# Designing a minibinder for an Aliivibrio Hpt domain-containing protein

The target is an Hpt domain-containing protein from an unclassified Aliivibrio.

Target sequence: MYSHLRAFNAEDFAVGTSTINGTDDAQFFKVMLKEQLEHEIRGIDKEGIKETIHAIKGISSYGGLNRLYEICNKLEHYHQVIRVNSLKVMLEKEYMKIVNNKDFMN

Starting binder: SVEEVRREIEEIAAKASEALEEMKRVKASGSSPASRERITALFKKLLVLLDQMKVARRRLARLQ

Predicted starting complex, target first:
Amino acid sequence: MYSHLRAFNAEDFAVGTSTINGTDDAQFFKVMLKEQLEHEIRGIDKEGIKETIHAIKGISSYGGLNRLYEICNKLEHYHQVIRVNSLKVMLEKEYMKIVNNKDFMN
Amino acid sequence: SVEEVRREIEEIAAKASEALEEMKRVKASGSSPASRERITALFKKLLVLLDQMKVARRRLARLQ
């Protein structure tokens, strides 16, 4: 799904985080992106699903996570007709592509 | 008003740096449920600041 988009776009990440100066700060922000995504995905439940999708979309927009961003755009409209566990698996799969991306790990 | 927008950008950057440094301090002090909640709150604050910076930079570009 969205195979033409990058899981992580380093150029978009640099633009999105240009307020954060210095390489060490940008790397720390990547660590926080990873931890916050993991937290949001683990905590998905039926009652909070809209807020969680919105939170993940926000994280994606400033992290250069173009494919995750578009997945969230779609899920904002379809979360009511998708089982929570299926949605969680979709997000977990994309999360793994992001954290295993060599440019994200640098 | 270029000077006003530039000052706003500097203020936003300073606040973002403070939030980032506080996240580093909280993370270094350990991983408790309370520290996790504080990091999440600081991260959300940082995302708001990045959005404010984006808006301010667009305003600056229009003035120049």
């Amino acid at each position: 799904m969205y195979s033409h988009l990058r899981a992580f776009n380093a150029e978009d990440f640099a633009v999105g985080t240009s307020t954060i100066n210095g390489t060490d700060d940008a790397q720390f922000f990547k660590v926080m992106l990873k931890e916050q995504l993991e937290h949001e995905i683990r905590g998905i439940d039926k009652e909070g699903i809209k807020e969680t999708i919105h939170a993940i979309k926000g994280i994606s927009s400033y992290g250069g996570l173009n494919r995750l961003y578009e997945i969230c755009n779609k899920l904002e409209h379809y979360h009511q007709v998708i089982r929570v566990n299926s949605l969680k698996v979709m997000l977990e799969k994309e999360y793994m592509k992001i954290v295993n991306n060599k440019d994200f790990m640098n | 008003s270029v000077e006003e927008v530039r000052r706003e950008i500097e203020e936003i950057a300073a606040k973002a740096s403070e939030a980032l440094e506080e996240m580093k301090r909280v993370k270094a002090s350990g991983s408790s449920p309370a520290s996790r909640e504080r990091i999440t709150a600081l991260f959300k604050k940082l995302l708001v600041l990045l959005d404010q910076m984006k808006v301010a930079r667009r305003r600056l570009a229009r003035l120049q």

All structures and binding outcomes here come from a model, and none has been measured.

## 1. What do Leu50Gln, Asp51Met and Lys54Arg do in the binder's second helix?

Prediction: Compared with the starting design, our reference, this candidate is predicted to be very harmful. In the reference, Leu50 rests against target Thr19, Phe29 and Tyr62, Asp51 hydrogen-bonds to that tyrosine, and Lys54 grazes it. The candidate cannot be placed reliably, perhaps because glutamine is too polar for the aromatic patch and methionine cannot keep the bond.

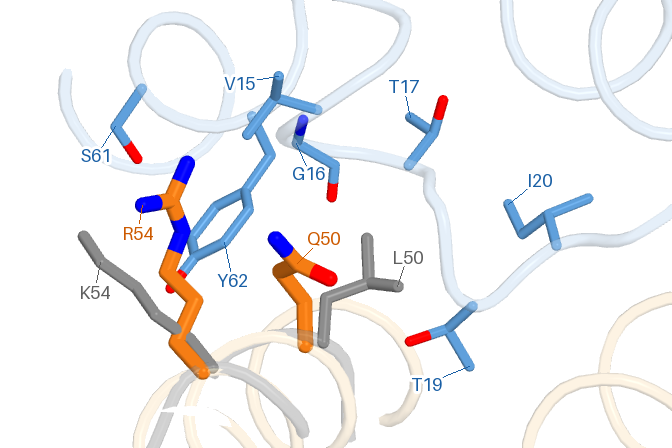
Leu50Gln and Lys54Arg, laid onto the reference pose near target Thr19 and Tyr62, with old side chains gray, new ones orange and target residues blue. Here and below, any dashes link polar atoms that lie close in one sampled model; the text follows the consensus of the predictions, so the two can differ.

## 2. How do Ser35Asn, Thr40Arg, Asp51Glu and Arg57Lys fare along the same helix?

Prediction: The set is predicted to be strongly harmful. Ser35 has no lasting contact, but Thr40, Asp51 and Arg57 hydrogen-bond to target Gln36, Tyr62 and Ser18, respectively. Disturbing these bonds together may be too much, though with no trustworthy pose we cannot single out a mutation.

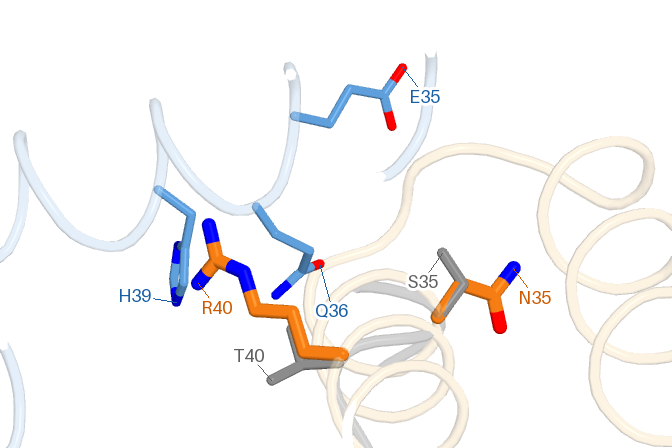
Thr40Arg and Ser35Asn, laid onto the reference pose near target Glu35, Gln36 and His39.

## 3. What if the first helix takes Ala16His, Leu20Met and Lys27His, and the second Arg57Lys?

Prediction: These mutations are predicted to be helpful, and the candidate becomes the reference. His27 keeps lysine's packing against target Phe28 and Met32, while the salt bridge to target Glu35 becomes a hydrogen bond. Met20 stays against target Asp25 and trades Phe28 for Phe29. His16 brushes target Thr17 and Phe29, where alanine brushed Thr19, and Lys57 gives up the bond to target Ser18.

Elsewhere, binder Arg36 gains a hydrogen bond to target Gln36, and binder Leu46 eases off target Phe29. The first helix may fit the hydrophobic surface better, but no single mutation can claim the gain.

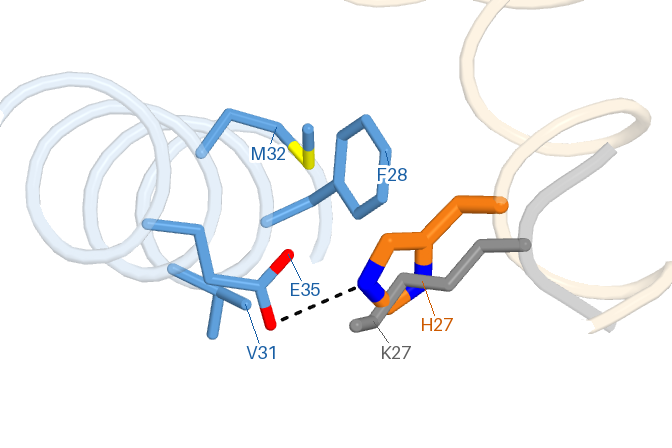
Lys27His beside target Phe28, Val31, Met32 and Glu35.

## 4. What follows from Arg36Tyr and Phe43Leu in the second helix?

Prediction: The pair is predicted to be very harmful, and its placement is uncertain. Binder Arg36 contacts target Gln36 and His39, while Phe43 nestles among target Phe29, Met32, Leu33, Gln36 and Ile59. Leucine is also hydrophobic, but probably too small to span that pocket.

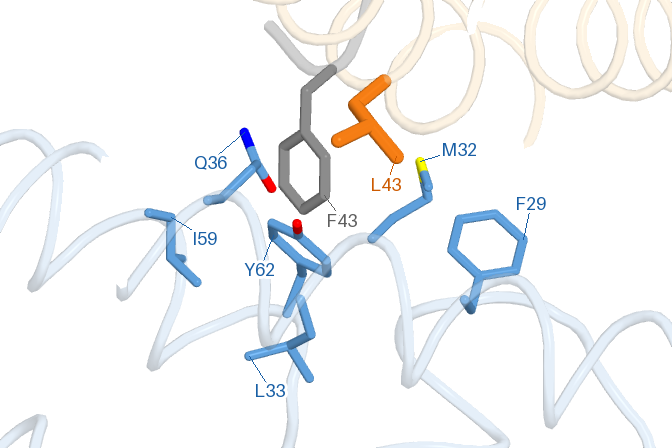
Phe43Leu among target Phe29, Met32, Leu33, Gln36 and Ile59.

## 5. How does the binder take His27Tyr with Leu47Arg, Leu50Ile and Asp51Glu?

Prediction: Together they are predicted to be severely harmful, leaving no dependable pose. In the reference, His27 bonds to target Glu35, and Leu47, Leu50 and Asp51 all meet target Tyr62. Leu47 also covers target Ile59, so arginine there would push a charge onto a nonpolar surface, one plausible cause.

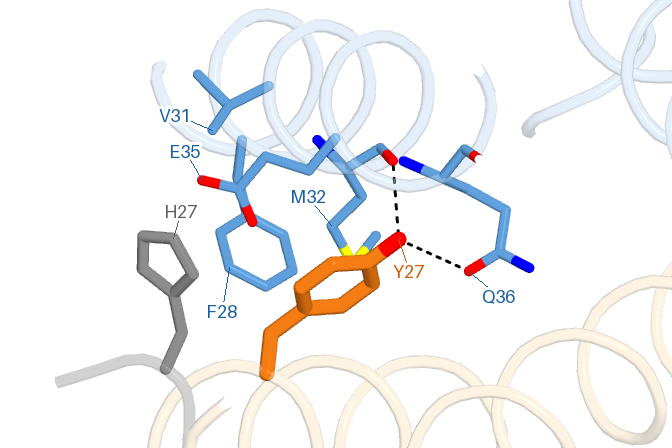
His27Tyr beside target Phe28, Met32 and Glu35.

## 6. What about Phe43Ala and Lys57Arg, both in the second helix?

Prediction: This combination is predicted to be very harmful, with no clear docking position. Arg57 restores the starting residue, which bonded to target Ser18, so suspicion falls on Ala43. Its methyl group would leave the phenylalanine's pocket largely empty.

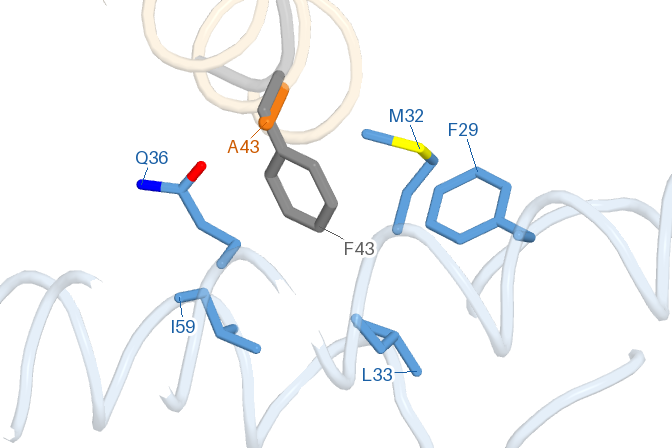
Phe43Ala, laid onto the reference pose among target Phe29, Met32, Leu33 and Ile59.

## 7. Where do Phe43Met, Leu46Ile and Asp51Ile lead?

Prediction: The result is predicted to be strongly harmful, and the model cannot settle on a pose. Leu46 only skims target Phe29 in the reference, so the other mutations look more consequential. Flexible methionine lacks the broad ring of Phe43, and isoleucine cannot replace Asp51's hydrogen bond to target Tyr62.

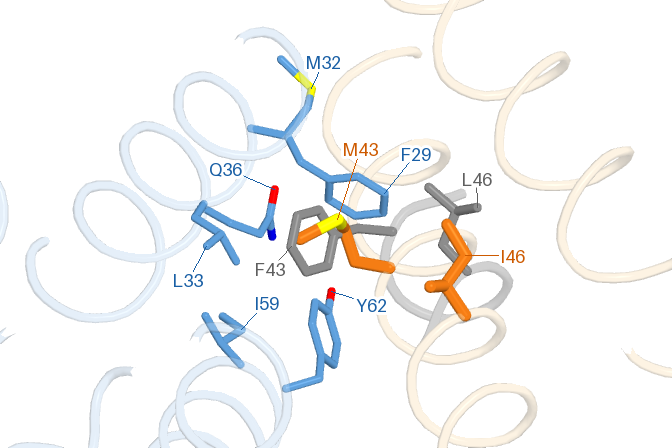
Phe43Met and Leu46Ile near target Phe29, Met32, Leu33 and Ile59.

## 8. What happens with Lys24Ala in the first helix, and Ile39Leu and Lys57Glu in the second?

Prediction: The trio is predicted to be very harmful, and no reliable complex emerges. Lys24 forms a salt bridge with target Asp25 and lies along target Phe28, and alanine would likely lose both. Ile39's packing against target Met32 may also suffer, whereas Lys57 has just a glancing contact with target Ser18.

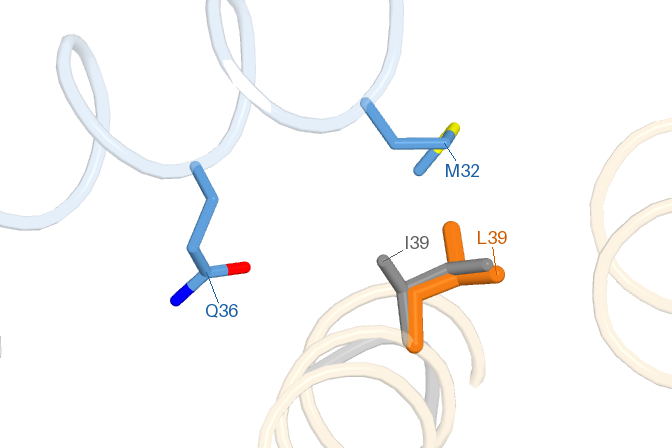
Ile39Leu, laid onto the reference pose beside target Met32 and Gln36.

## 9. What is the effect of His27Lys and Arg36Glu, with Ser31Asp in the loop?

Prediction: The candidate is predicted to be harmful. Lys27 keeps its packing and regains the salt bridge to target Glu35, and position 31 has no stable contact before or after. Binder Glu36 loses arginine's contacts with target Gln36 and His39, and binder Ile39 comes away from target Met32. Those losses may contribute, and the restored salt bridge does not rescue the set.

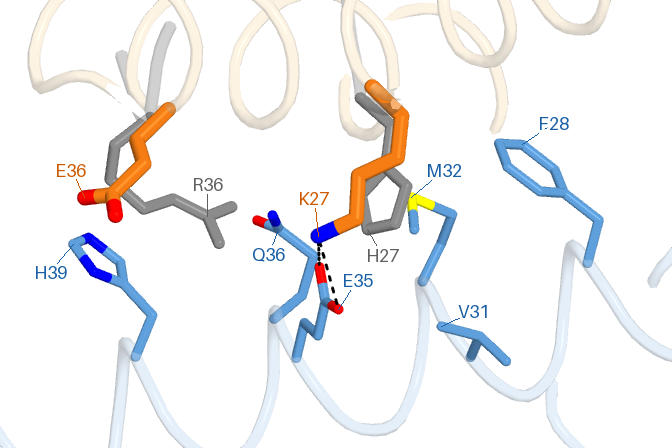
His27Lys and Arg36Glu near target Phe28, Met32, Glu35, Gln36 and His39.

## 10. How do Met23Gln, His27Gln, Arg36Asn and Ile39Leu play out across both helices?

Prediction: They are predicted to be severely harmful, with the binder's position unresolved. In the reference, Met23 and His27 cover target Phe28 and Met32, Ile39 also meets Met32, and Arg36 reaches target Gln36 and His39. Two polar glutamines probably make a poorer cover for the hydrophobic patch.

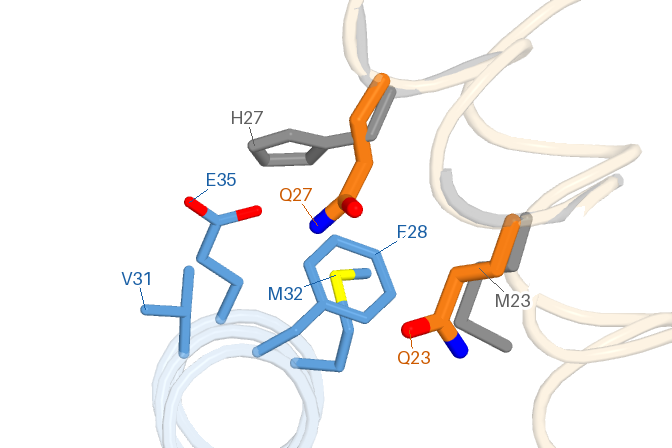
His27Gln and Met23Gln, laid onto the reference pose near target Phe28, Met32 and Glu35.

## 11. What comes of Ala19Val in the first helix and Thr40Arg in the second?

Prediction: The pair is predicted to be helpful and carries forward as the new reference. Position 19 has no persistent target contact with either residue. Arg40 gives up threonine's bond to target Gln36 and reaches target His39 instead, while binder Arg36 loses both of those partners.

Binder His16 now hydrogen-bonds to the backbone of target Thr17, Leu46 returns to target Phe29, and Ile39 loosens from target Met32. The gain may come from this resettling. Thr40Arg also appears in candidate 2, so its companions or background evidently matter.

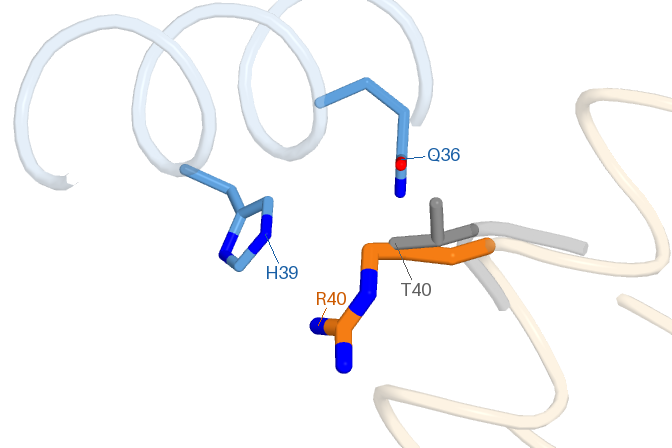
Thr40Arg beside target Gln36 and His39.

## 12. How does Glu21Ala fare with Phe43Arg, Leu46Tyr and Leu50Met?

Prediction: This set is predicted to be very harmful and yields no convincing pose. Ala21 removes a negative charge close to target Asp25, which could be useful. However, the other mutations all alter residues lying against target Phe29, and charged Arg43 seems especially ill suited to a mostly hydrophobic pocket.

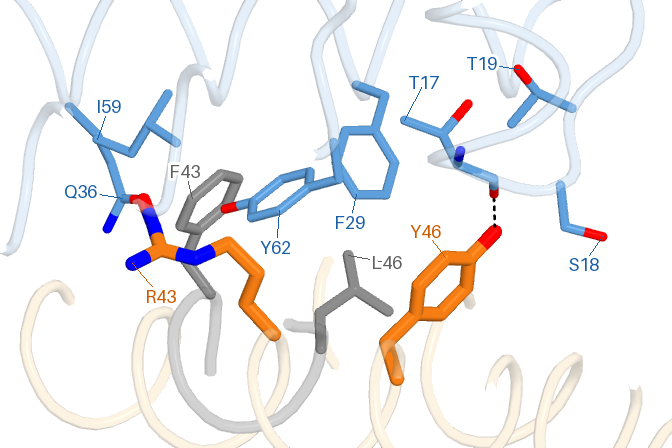
Phe43Arg and Leu46Tyr near target Phe29, Gln36, Ile59 and Tyr62.

## 13. What do Lys24Trp, Arg40Leu and Leu47Asp bring?

Prediction: Their joint effect is predicted to be strongly harmful, and the docking is uncertain. Tryptophan cannot keep Lys24's salt bridge to target Asp25, and leucine may not reach target His39 as Arg40 does. Asp47 would also put a charge where leucine lies against target Tyr62. Any of these could contribute.

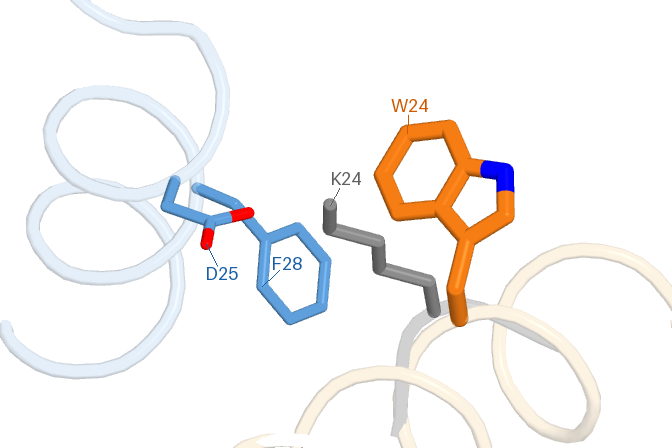
Lys24Trp, laid onto the reference pose beside target Asp25 and Phe28.

## 14. What if His27Glu in the first helix joins Phe43Leu in the second?

Prediction: The two are predicted to be very harmful. Glu27 still lies against target Phe28 and Met32, but faces target Glu35 with a like charge instead of a hydrogen bond. Leu43 leaves phenylalanine's partners, target Phe29, Met32, Leu33 and Gln36, and meets only Ile59.

The binder shifts, bringing Met20 to target Thr17 and Lys24 to target Phe29, while His16 loses its bond to the target backbone. Repulsion and an underfilled pocket are both plausible causes.

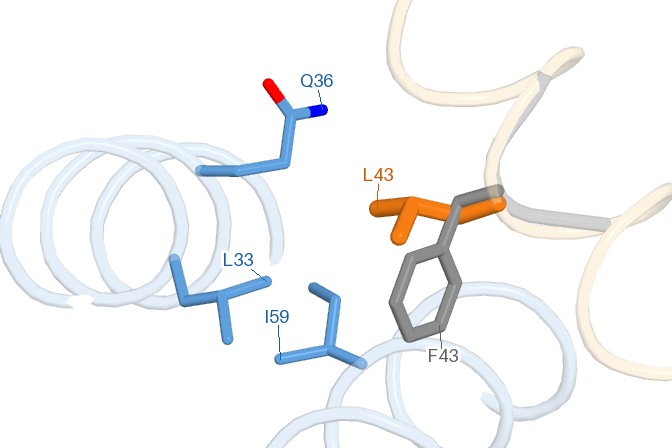
Phe43Leu near target Leu33, Gln36 and Ile59, with the reference binder laid onto the new pose.

## 15. How do Arg36Asp, Val48Ala and Asp51Glu act in the second helix?

Prediction: This candidate is predicted to be helpful, and it replaces the reference. Binder positions 36 and 48 make no lasting target contact before or after. The longer Glu51 preserves the hydrogen bond to target Tyr62, and binder Phe43 again reaches target Ile59. These small changes do not fully explain the gain. They do suggest that Asp51Glu alone does not account for candidates 2 and 5.

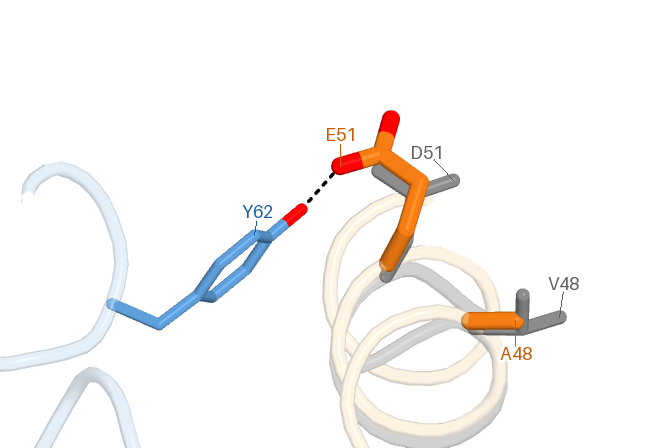
Asp51Glu and Val48Ala, with target Tyr62.

## 16. What results from Met23Glu, Lys24Glu, Arg40Phe and Leu50Val?

Prediction: The combination is predicted to be severely harmful, with no credible placement. Glu23 puts a charge where methionine covers target Phe28 and Met32, and Glu24 would repel target Asp25. Phe40 alters the contact with target His39, while valine may be too short to span target Thr17, Phe29 and Tyr62 as Leu50 does.

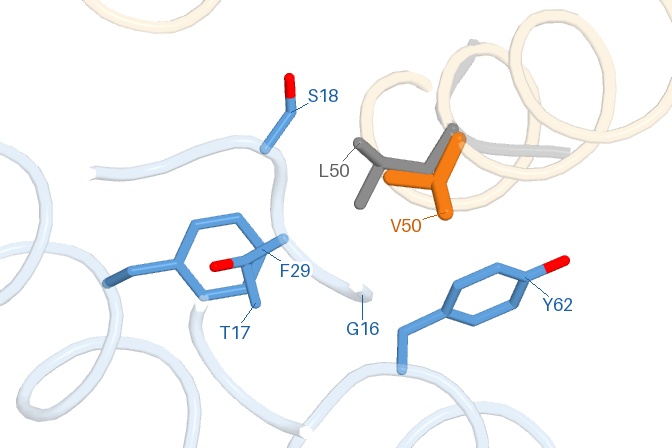
Leu50Val, laid onto the reference pose near target Thr17, Phe29 and Tyr62.

## 17. What about Lys24Leu in the first helix with Ile39Trp in the second?

Prediction: The pair is predicted to be very harmful and cannot be docked with confidence. Leucine might still meet target Phe28, but it forfeits the salt bridge to target Asp25. Ile39 only grazes target Met32 and Gln36, and bulky tryptophan may crowd them.

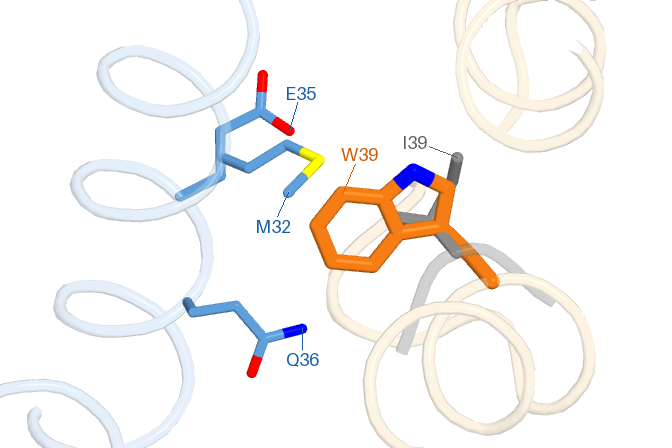
Ile39Trp beside target Met32, Glu35 and Gln36.

## 18. What do Phe43Ser and Leu50Ile do in the second helix?

Prediction: These mutations are predicted to be strongly harmful. Where phenylalanine fills the pocket, Ser43 merely brushes target Gln36, Gly58, Ile59 and Tyr62. Ile50 keeps target Tyr62 but exchanges Thr17 and Phe29 for Ser61. The binder moves, and His16 switches its backbone bond from target Thr17 to Gly16. Losing both contacts with target Phe29 probably removes an important anchor.

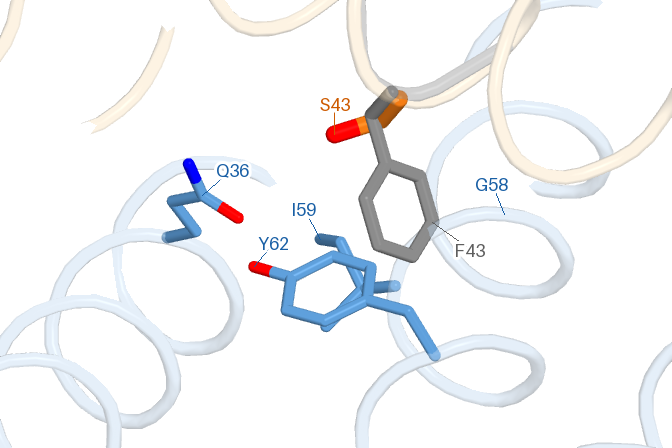
Phe43Ser near target Gln36, Gly58, Ile59 and Tyr62, with the reference binder laid onto the new pose.

## What does this target want from a binder?

The best design is candidate 15, which also carries the mutations of candidates 3 and 11. It is predicted to be a large improvement on the start, and its interface is modelled with confidence.

Final binder: SVEEVRREIEEIAAKHSEVMEEMKRVHASGSSPASDERIRALFKKLLALLEQMKVAKRRLARLQ

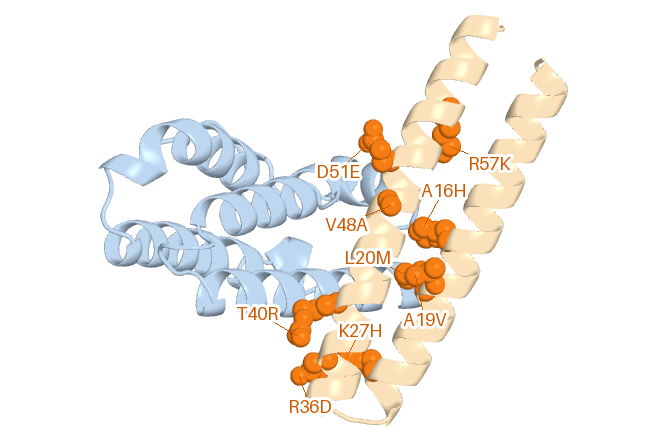
The final complex, with the target pale blue, the binder pale orange and side chains that differ from the start as orange spheres.

The predictions favor a hydrophobic center. Binder Phe43 fills the pocket formed by target Phe29, Met32, Leu33, Gln36 and Ile59. Binder leucines 46, 47 and 50 cover target Phe29, Ile59 and Tyr62, while methionines 20 and 23 extend the packing across target Phe29, Phe28 and Met32. Every candidate that replaces Phe43, Leu47 or Leu50 is predicted to fare much worse.

Around this center, they favor matched polar partners: binder Lys24 for target Asp25, His27 for target Glu35, an acidic residue at 51 for target Tyr62, and His16 for the backbone of target Thr17. Binder Arg40 supplies a long side chain against target His39.

The predictions argue against shrinking Phe43, placing charged or polar groups on the hydrophobic patches, giving up Lys24, and facing target Asp25 or Glu35 with additional acids. Because every candidate combines mutations, these preferences for individual positions remain inferences.